The starting design is an 87-residue minibinder that lays two helices against its target, a PIN domain-containing protein from Bacteria candidate phyla.

Target: MARVYLDTNFLIDIAEKRDNIRIRDYYQHKIIASSLSFHILAYTFKYKIPSDKLKRLVTYFTVVPLSEDIIQKSLSGPIGDFEDNIQLHSAAVAECDYFLTNDKEILKMKFFGKCEIRNKLNKLT

Starting design: NEEEEEEEEEARNEYLYRKFIFRFLLRLFMQMIREAKQEAAESGSPAAEARVRRLESLAALVLTRVRRKLNRVRRRYLAVRRRRRNQ

The first helix covers the target's Leu36, His39, Ile40 and Tyr43 with aromatic and aliphatic side chains, while binder Arg18 pairs with target Glu83. The second lies along the target's Ile71, Leu75 and Phe82, with binder Arg51 forming a salt bridge to target Glu68. Every structure and effect on binding here is computed rather than measured. Each round swaps binder residues in the reference, the best design so far.

## Round 1: R54K

Is binding to the target enhanced by R54K?

Result: No, predicted binding is greatly diminished. Arg54, on the second helix, only grazes target Glu68, and lysine finds no lasting partner. Elsewhere, binder Leu16 and Leu61 lose contacts while Val66 gains one. These shifts do not readily explain so large a drop.

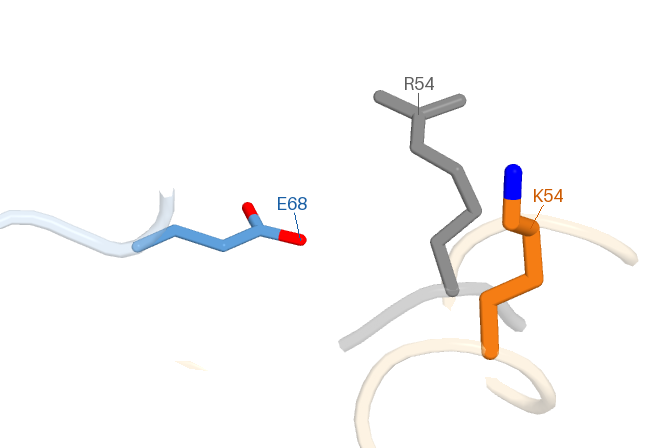
R54K beside target Glu68, with the old side chain in gray, the new one in orange and the target in blue. The close-ups each come from a single predicted structure, whose polar contacts are dashed; only those that persist from model to model count as bonds in the text.

## Round 2: R51N

Does R51N leave affinity intact?

Result: No, predicted affinity drops steeply. Arg51 pairs with target Glu68, and the short, neutral asparagine probably cannot replace that salt bridge. The variant cannot be placed reliably on the target, so its contacts are unknown.

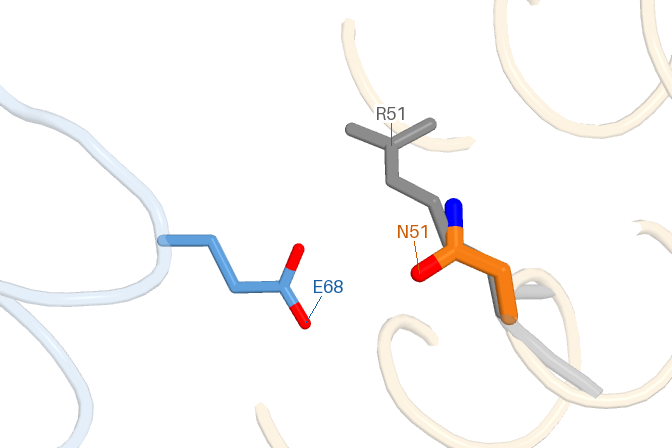
R51N near target Glu68, with the variant laid onto the reference's pose.

## Round 3: F24I

How does the F24I variant bind compared with the reference?

Result: It is predicted to bind far more weakly. Phe24, on the first helix, rests on the target's Leu36 and His39. Isoleucine keeps His39 but trades Leu36 for Ile40 and Tyr43, and binder Arg18 loses its salt bridge. The flat ring may seat this helix better than a branched chain.

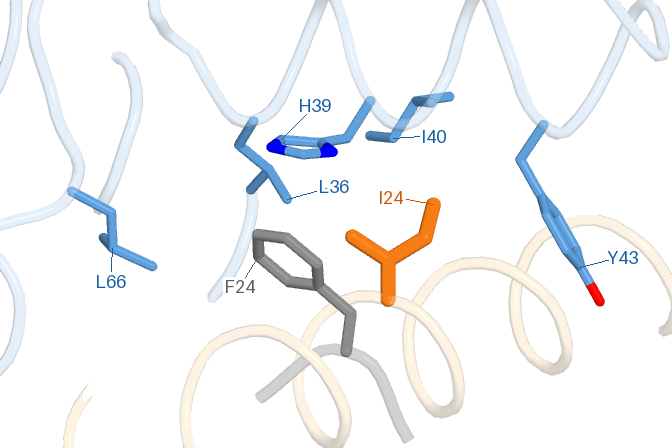
F24I among target Leu36, His39, Ile40, Tyr43 and Leu66.

## Round 4: R51L and R65G

In which direction do R51L and R65G push binding?

Result: Sharply downward, in the prediction. These second-helix swaps remove the side chains that pair with target Glu68 and hydrogen-bond to the backbone of target Gly80. No trustworthy placement emerges, and the two effects cannot be separated.

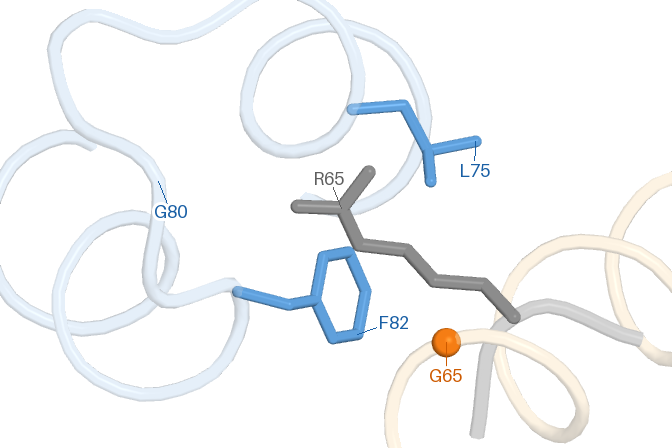
R65G near target Leu75, Gly80 and Phe82.

## Round 5: L28Q

Briefly: L28Q and binding?

Result: It impairs predicted binding. Leu28, on the first helix, sits against target Leu66, which glutamine hardly reaches, and binder Met32 and Leu61 also lose contacts. A polar amide seems a poor match for this greasy spot.

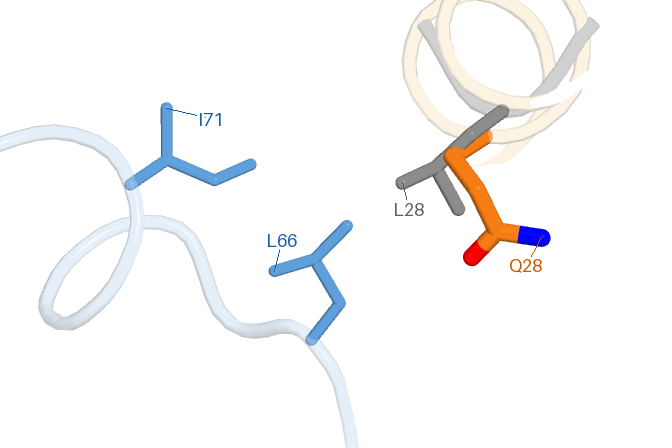
L28Q beside target Leu66 and Ile71.

## Round 6: Y17Q and F20Q

Is binding enhanced by Y17Q together with F20Q?

Result: Yes, predicted binding is enhanced, and this variant becomes the reference. On the first helix, Gln17 keeps the tyrosine's contact with target Ile40 and adds a hydrogen bond to target Asn9. Gln20 still lies on the target's Ile40 and Tyr43, but now hydrogen-bonds to His39, where phenylalanine only packed. Amides appear to suit these polar neighbors, though neither swap can be credited alone.

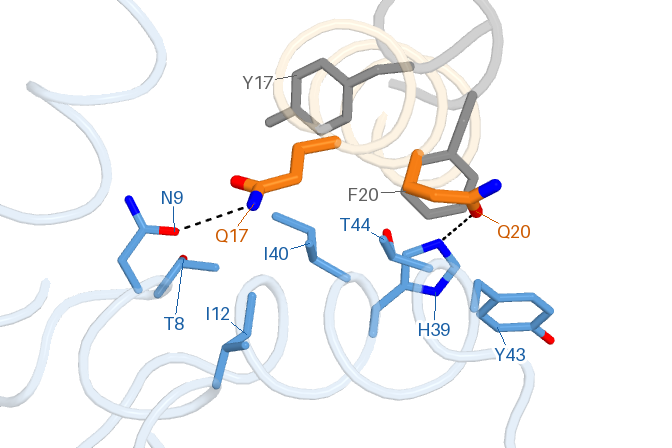
Y17Q and F20Q with target residues including Asn9, His39, Ile40 and Tyr43.

## Round 7: L61G and K69E

Do L61G and K69E leave affinity intact?

Result: No, computed affinity falls a long way. On the second helix, glycine gives up the leucine's contact with target Leu75 and may loosen the helix. Lys69 skims the target's Asp81 and Glu83, whereas glutamate holds no contact and may be repelled. Either swap could be responsible.

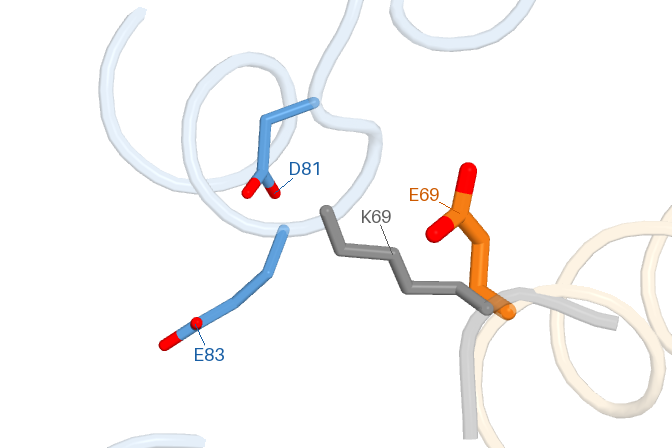
K69E near target Asp81 and Glu83.

## Round 8: F24W and R65K

How does the variant with F24W and R65K compare with the reference?

Result: Its modelled binding is much weaker. Trp24 keeps the phenylalanine's partners and adds target Ser35, while Lys65 touches target Phe82 as arginine does. However, binder Gln17 and Gln20 lose hydrogen bonding to the target's Asn9 and His39, the latter only in part. The larger ring may displace the helix, but its effect is not isolated.

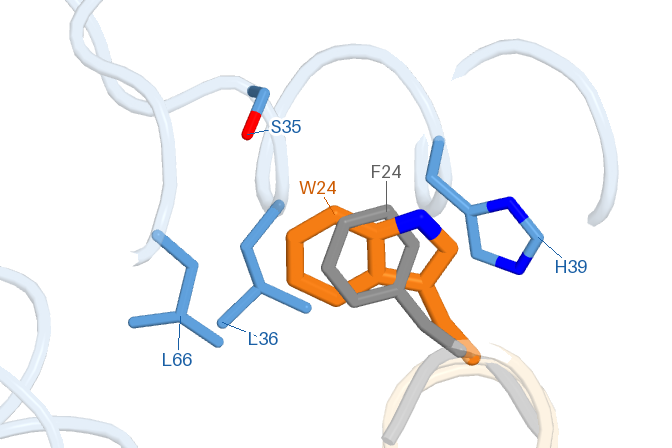
F24W against target Ser35, Leu36, His39 and Leu66.

## Round 9: L16A

In which direction does L16A push binding?

Result: Nowhere; predicted binding stays about level, and leucine is kept. Either side chain merely brushes target Thr44, suggesting that this first-helix position contributes little.

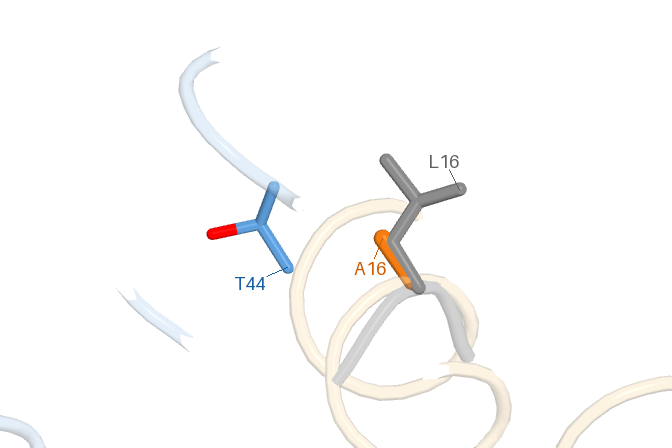
L16A beside target Thr44.

## Round 10: I21T

Briefly: I21T and binding?

Result: It improves predicted binding and joins the reference. On the first helix, threonine gives up the isoleucine's contact with target Ile40, stays against the target's Leu36 and Glu83, and adds a hydrogen bond to Glu83. Its methyl and hydroxyl plausibly suit a site that is part greasy, part charged.

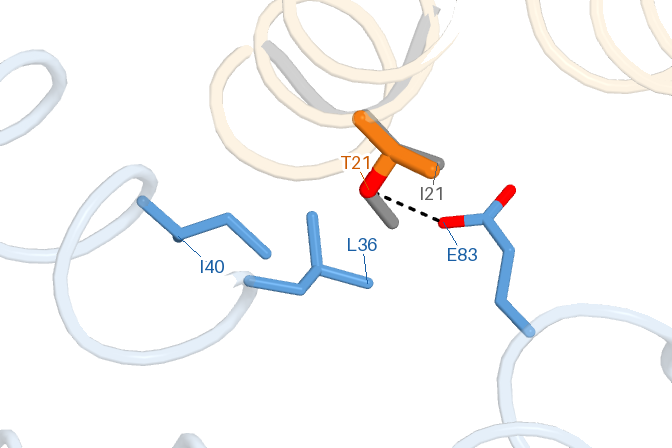
I21T among target Leu36, Ile40 and Glu83.

## Round 11: F24H and L58Y

Is binding enhanced by F24H with L58Y?

Result: No, it is predicted to be greatly diminished. His24 hydrogen-bonds to target His39 but leaves the target's Ser35 and Leu66, and binder Gln20 loses a hydrogen bond to that same histidine. On the second helix, Tyr58 adds target Leu75 to the leucine's partners. Poorer packing at position 24 is a possible cause, though the tyrosine may also matter.

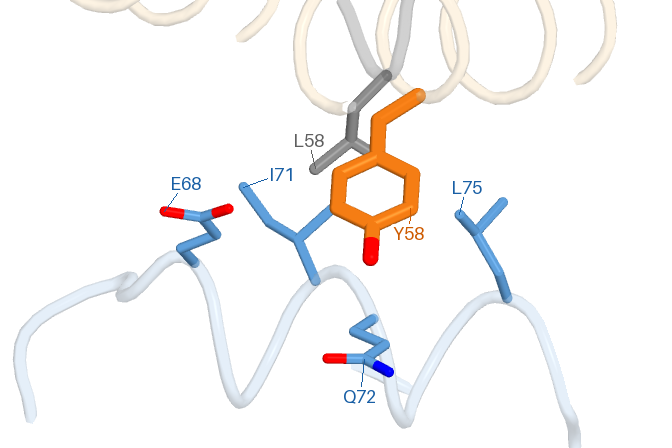
L58Y against target Glu68, Ile71, Gln72 and Leu75.

## Round 12: R23K

Does R23K leave affinity intact?

Result: Yes, predicted affinity is essentially intact, and the reference stands. Arg23, on the first helix, has only a glancing contact with target His39, so lysine apparently sacrifices little by losing it.

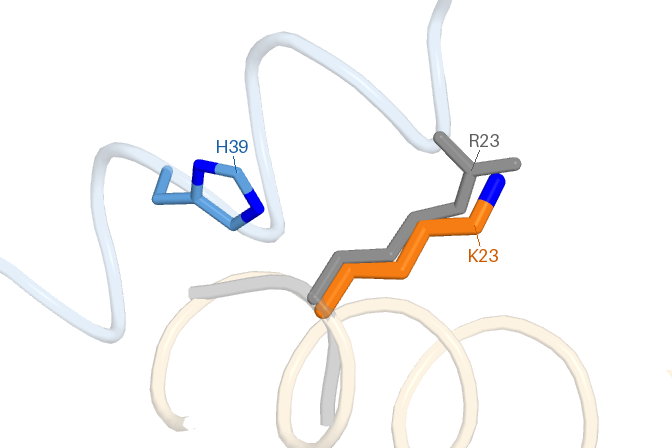
R23K near target His39.

## Round 13: R23N

How does the R23N variant bind compared with the reference?

Result: It is expected to bind much as the reference does, and is not adopted. Asparagine grazes target His39 as arginine does, and binder Leu55 slips off target Glu68 at no evident cost. Position 23 seems not to need its charge.

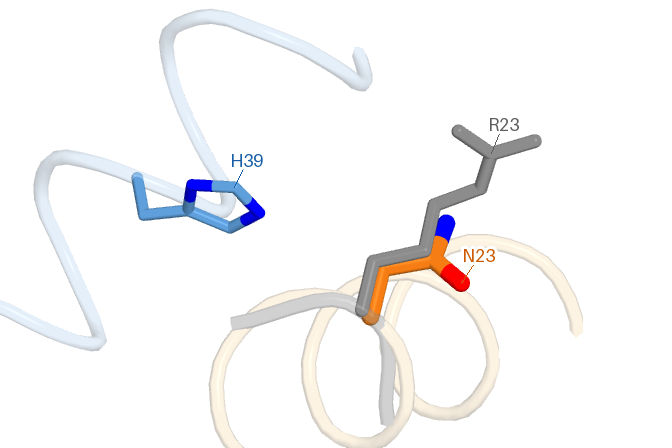
R23N near target His39.

## Round 14: T21Y and L58W

In which direction do T21Y and L58W push binding?

Result: Far downward, by prediction. Tyr21 reaches the target's Thr8 and Ile40 but lacks the threonine's hydrogen bond to Glu83, while Trp58 adds target Leu75. Binder Gln20 stops hydrogen-bonding to target His39. The extra bulk of either ring may disturb the polar contacts.

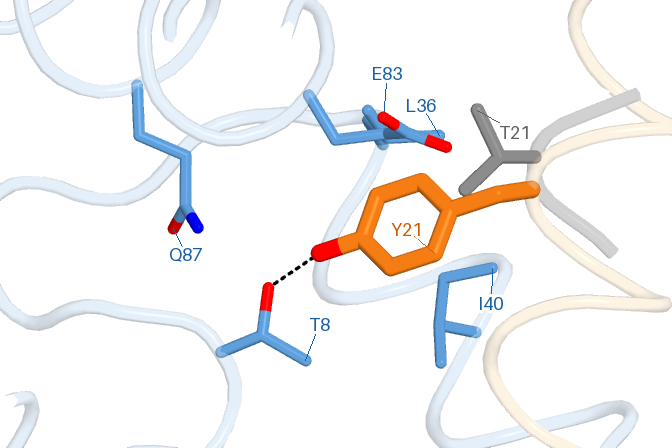
T21Y among target Thr8, Leu36, Ile40, Glu83 and Gln87.

## Round 15: L25M and V62M

Briefly: L25M plus V62M, and binding?

Result: The pair impairs computed binding. On the first helix, position 25 moves from the target's Ile71 to its Leu66, Phe82 and Ile86. On the second, position 62 keeps target Phe82 but exchanges Leu75 for Ile71. Binder Arg65 loses its hydrogen bond to target Gly80, perhaps because the longer chains alter the fit.

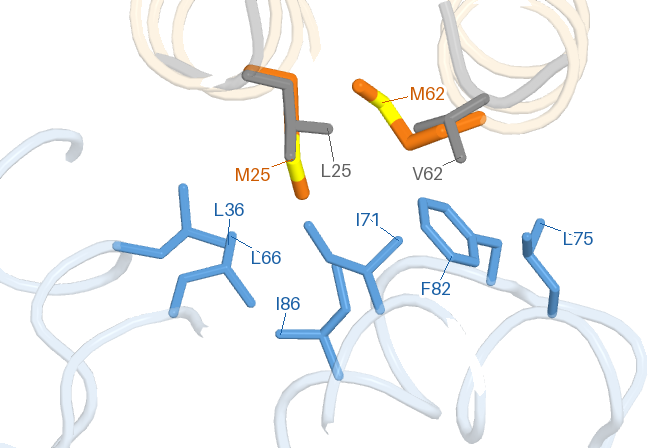
L25M and V62M with target residues including Leu66, Ile71, Leu75, Phe82 and Ile86.

## Round 16: Q20K

Is binding enhanced by Q20K?

Result: No, predicted binding is severely diminished. Lysine stays on target Tyr43 but loses the glutamine's hydrogen bonds to target His39 and its contact with Ile40. A long, charged chain apparently cannot stand in for the amide.

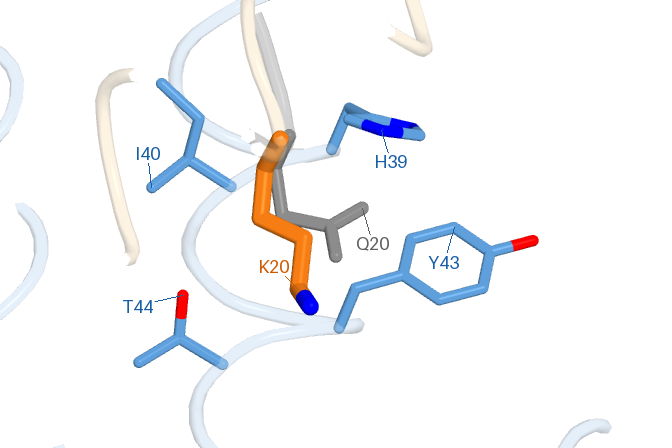
Q20K near target His39, Ile40, Tyr43 and Thr44.

## Round 17: E10R

Does E10R leave affinity intact?

Result: Yes, modelled affinity is about the same, and glutamate stays. Neither residue at this first-helix position engages the target steadily, which probably explains why reversing the charge matters so little.

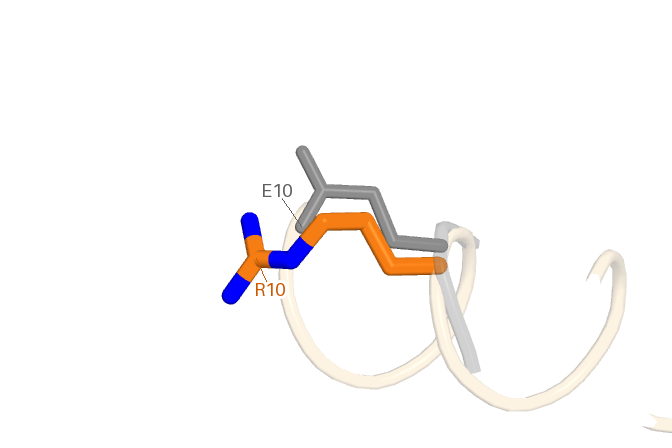
E10R, with no target residue close enough to draw.

## Round 18: Q20D

How does the Q20D variant compare with the reference?

Result: It is predicted to bind more weakly. Aspartate keeps the backbone hydrogen bond with target His39 and the packing on Ile40 and Tyr43, and it gains hydrogen bonds to target Thr44. It loses the glutamine's side-chain bond to His39, which the new bonds seem not to repay.

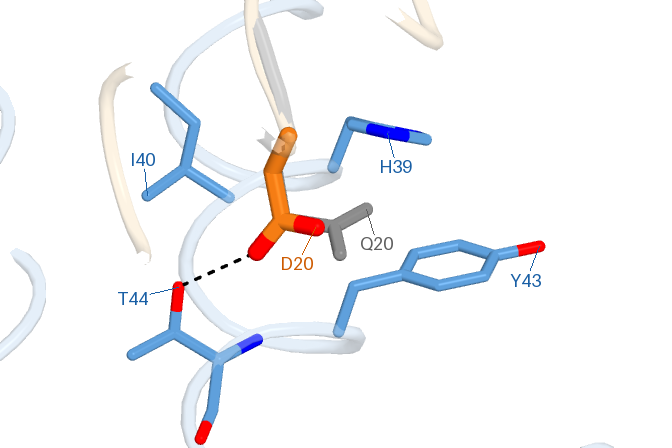
Q20D among target His39, Ile40, Tyr43 and Thr44.

## What does this target want?

The best design carries Y17Q, F20Q and I21T. It is predicted to bind far better than the start, with a confidently modelled interface.

Final design: NEEEEEEEEEARNEYLQRKQTFRFLLRLFMQMIREAKQEAAESGSPAAEARVRRLESLAALVLTRVRRKLNRVRRRYLAVRRRRRNQ

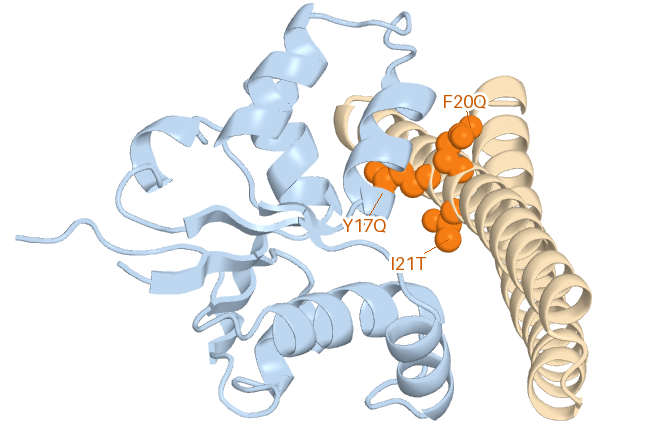
The final complex, with the target pale blue, the binder pale orange and the Y17Q, F20Q and I21T side chains as orange spheres.

The predictions favor neutral hydrogen-bonding side chains along one stretch of the binder's first helix: Gln17, Gln20 and Thr21, facing the target's Asn9, His39 and Glu83 respectively. The glutamines arrive together, so the separate value of Gln17 is unknown. Farther along, the predictions favor hydrophobic packing, with binder Phe24 on target Leu36 and His39, and binder Leu28 on target Leu66.

On the second helix, they favor Arg51 opposite target Glu68, and Arg54 for reasons the contacts leave unclear. The binder's Leu58, Leu61, Val62, Arg65 and Lys69, like Leu25 on the first helix, look worth keeping, though the evidence comes only from paired swaps. Binder positions 10, 16 and 23 tolerate the swaps tried.

The predictions disfavor a charge at binder position 20, a polar side chain at 28, and replacing Phe24 or Arg51. Added bulk also deserves caution, since variants with larger rings touch more of the target yet are predicted to bind much more weakly.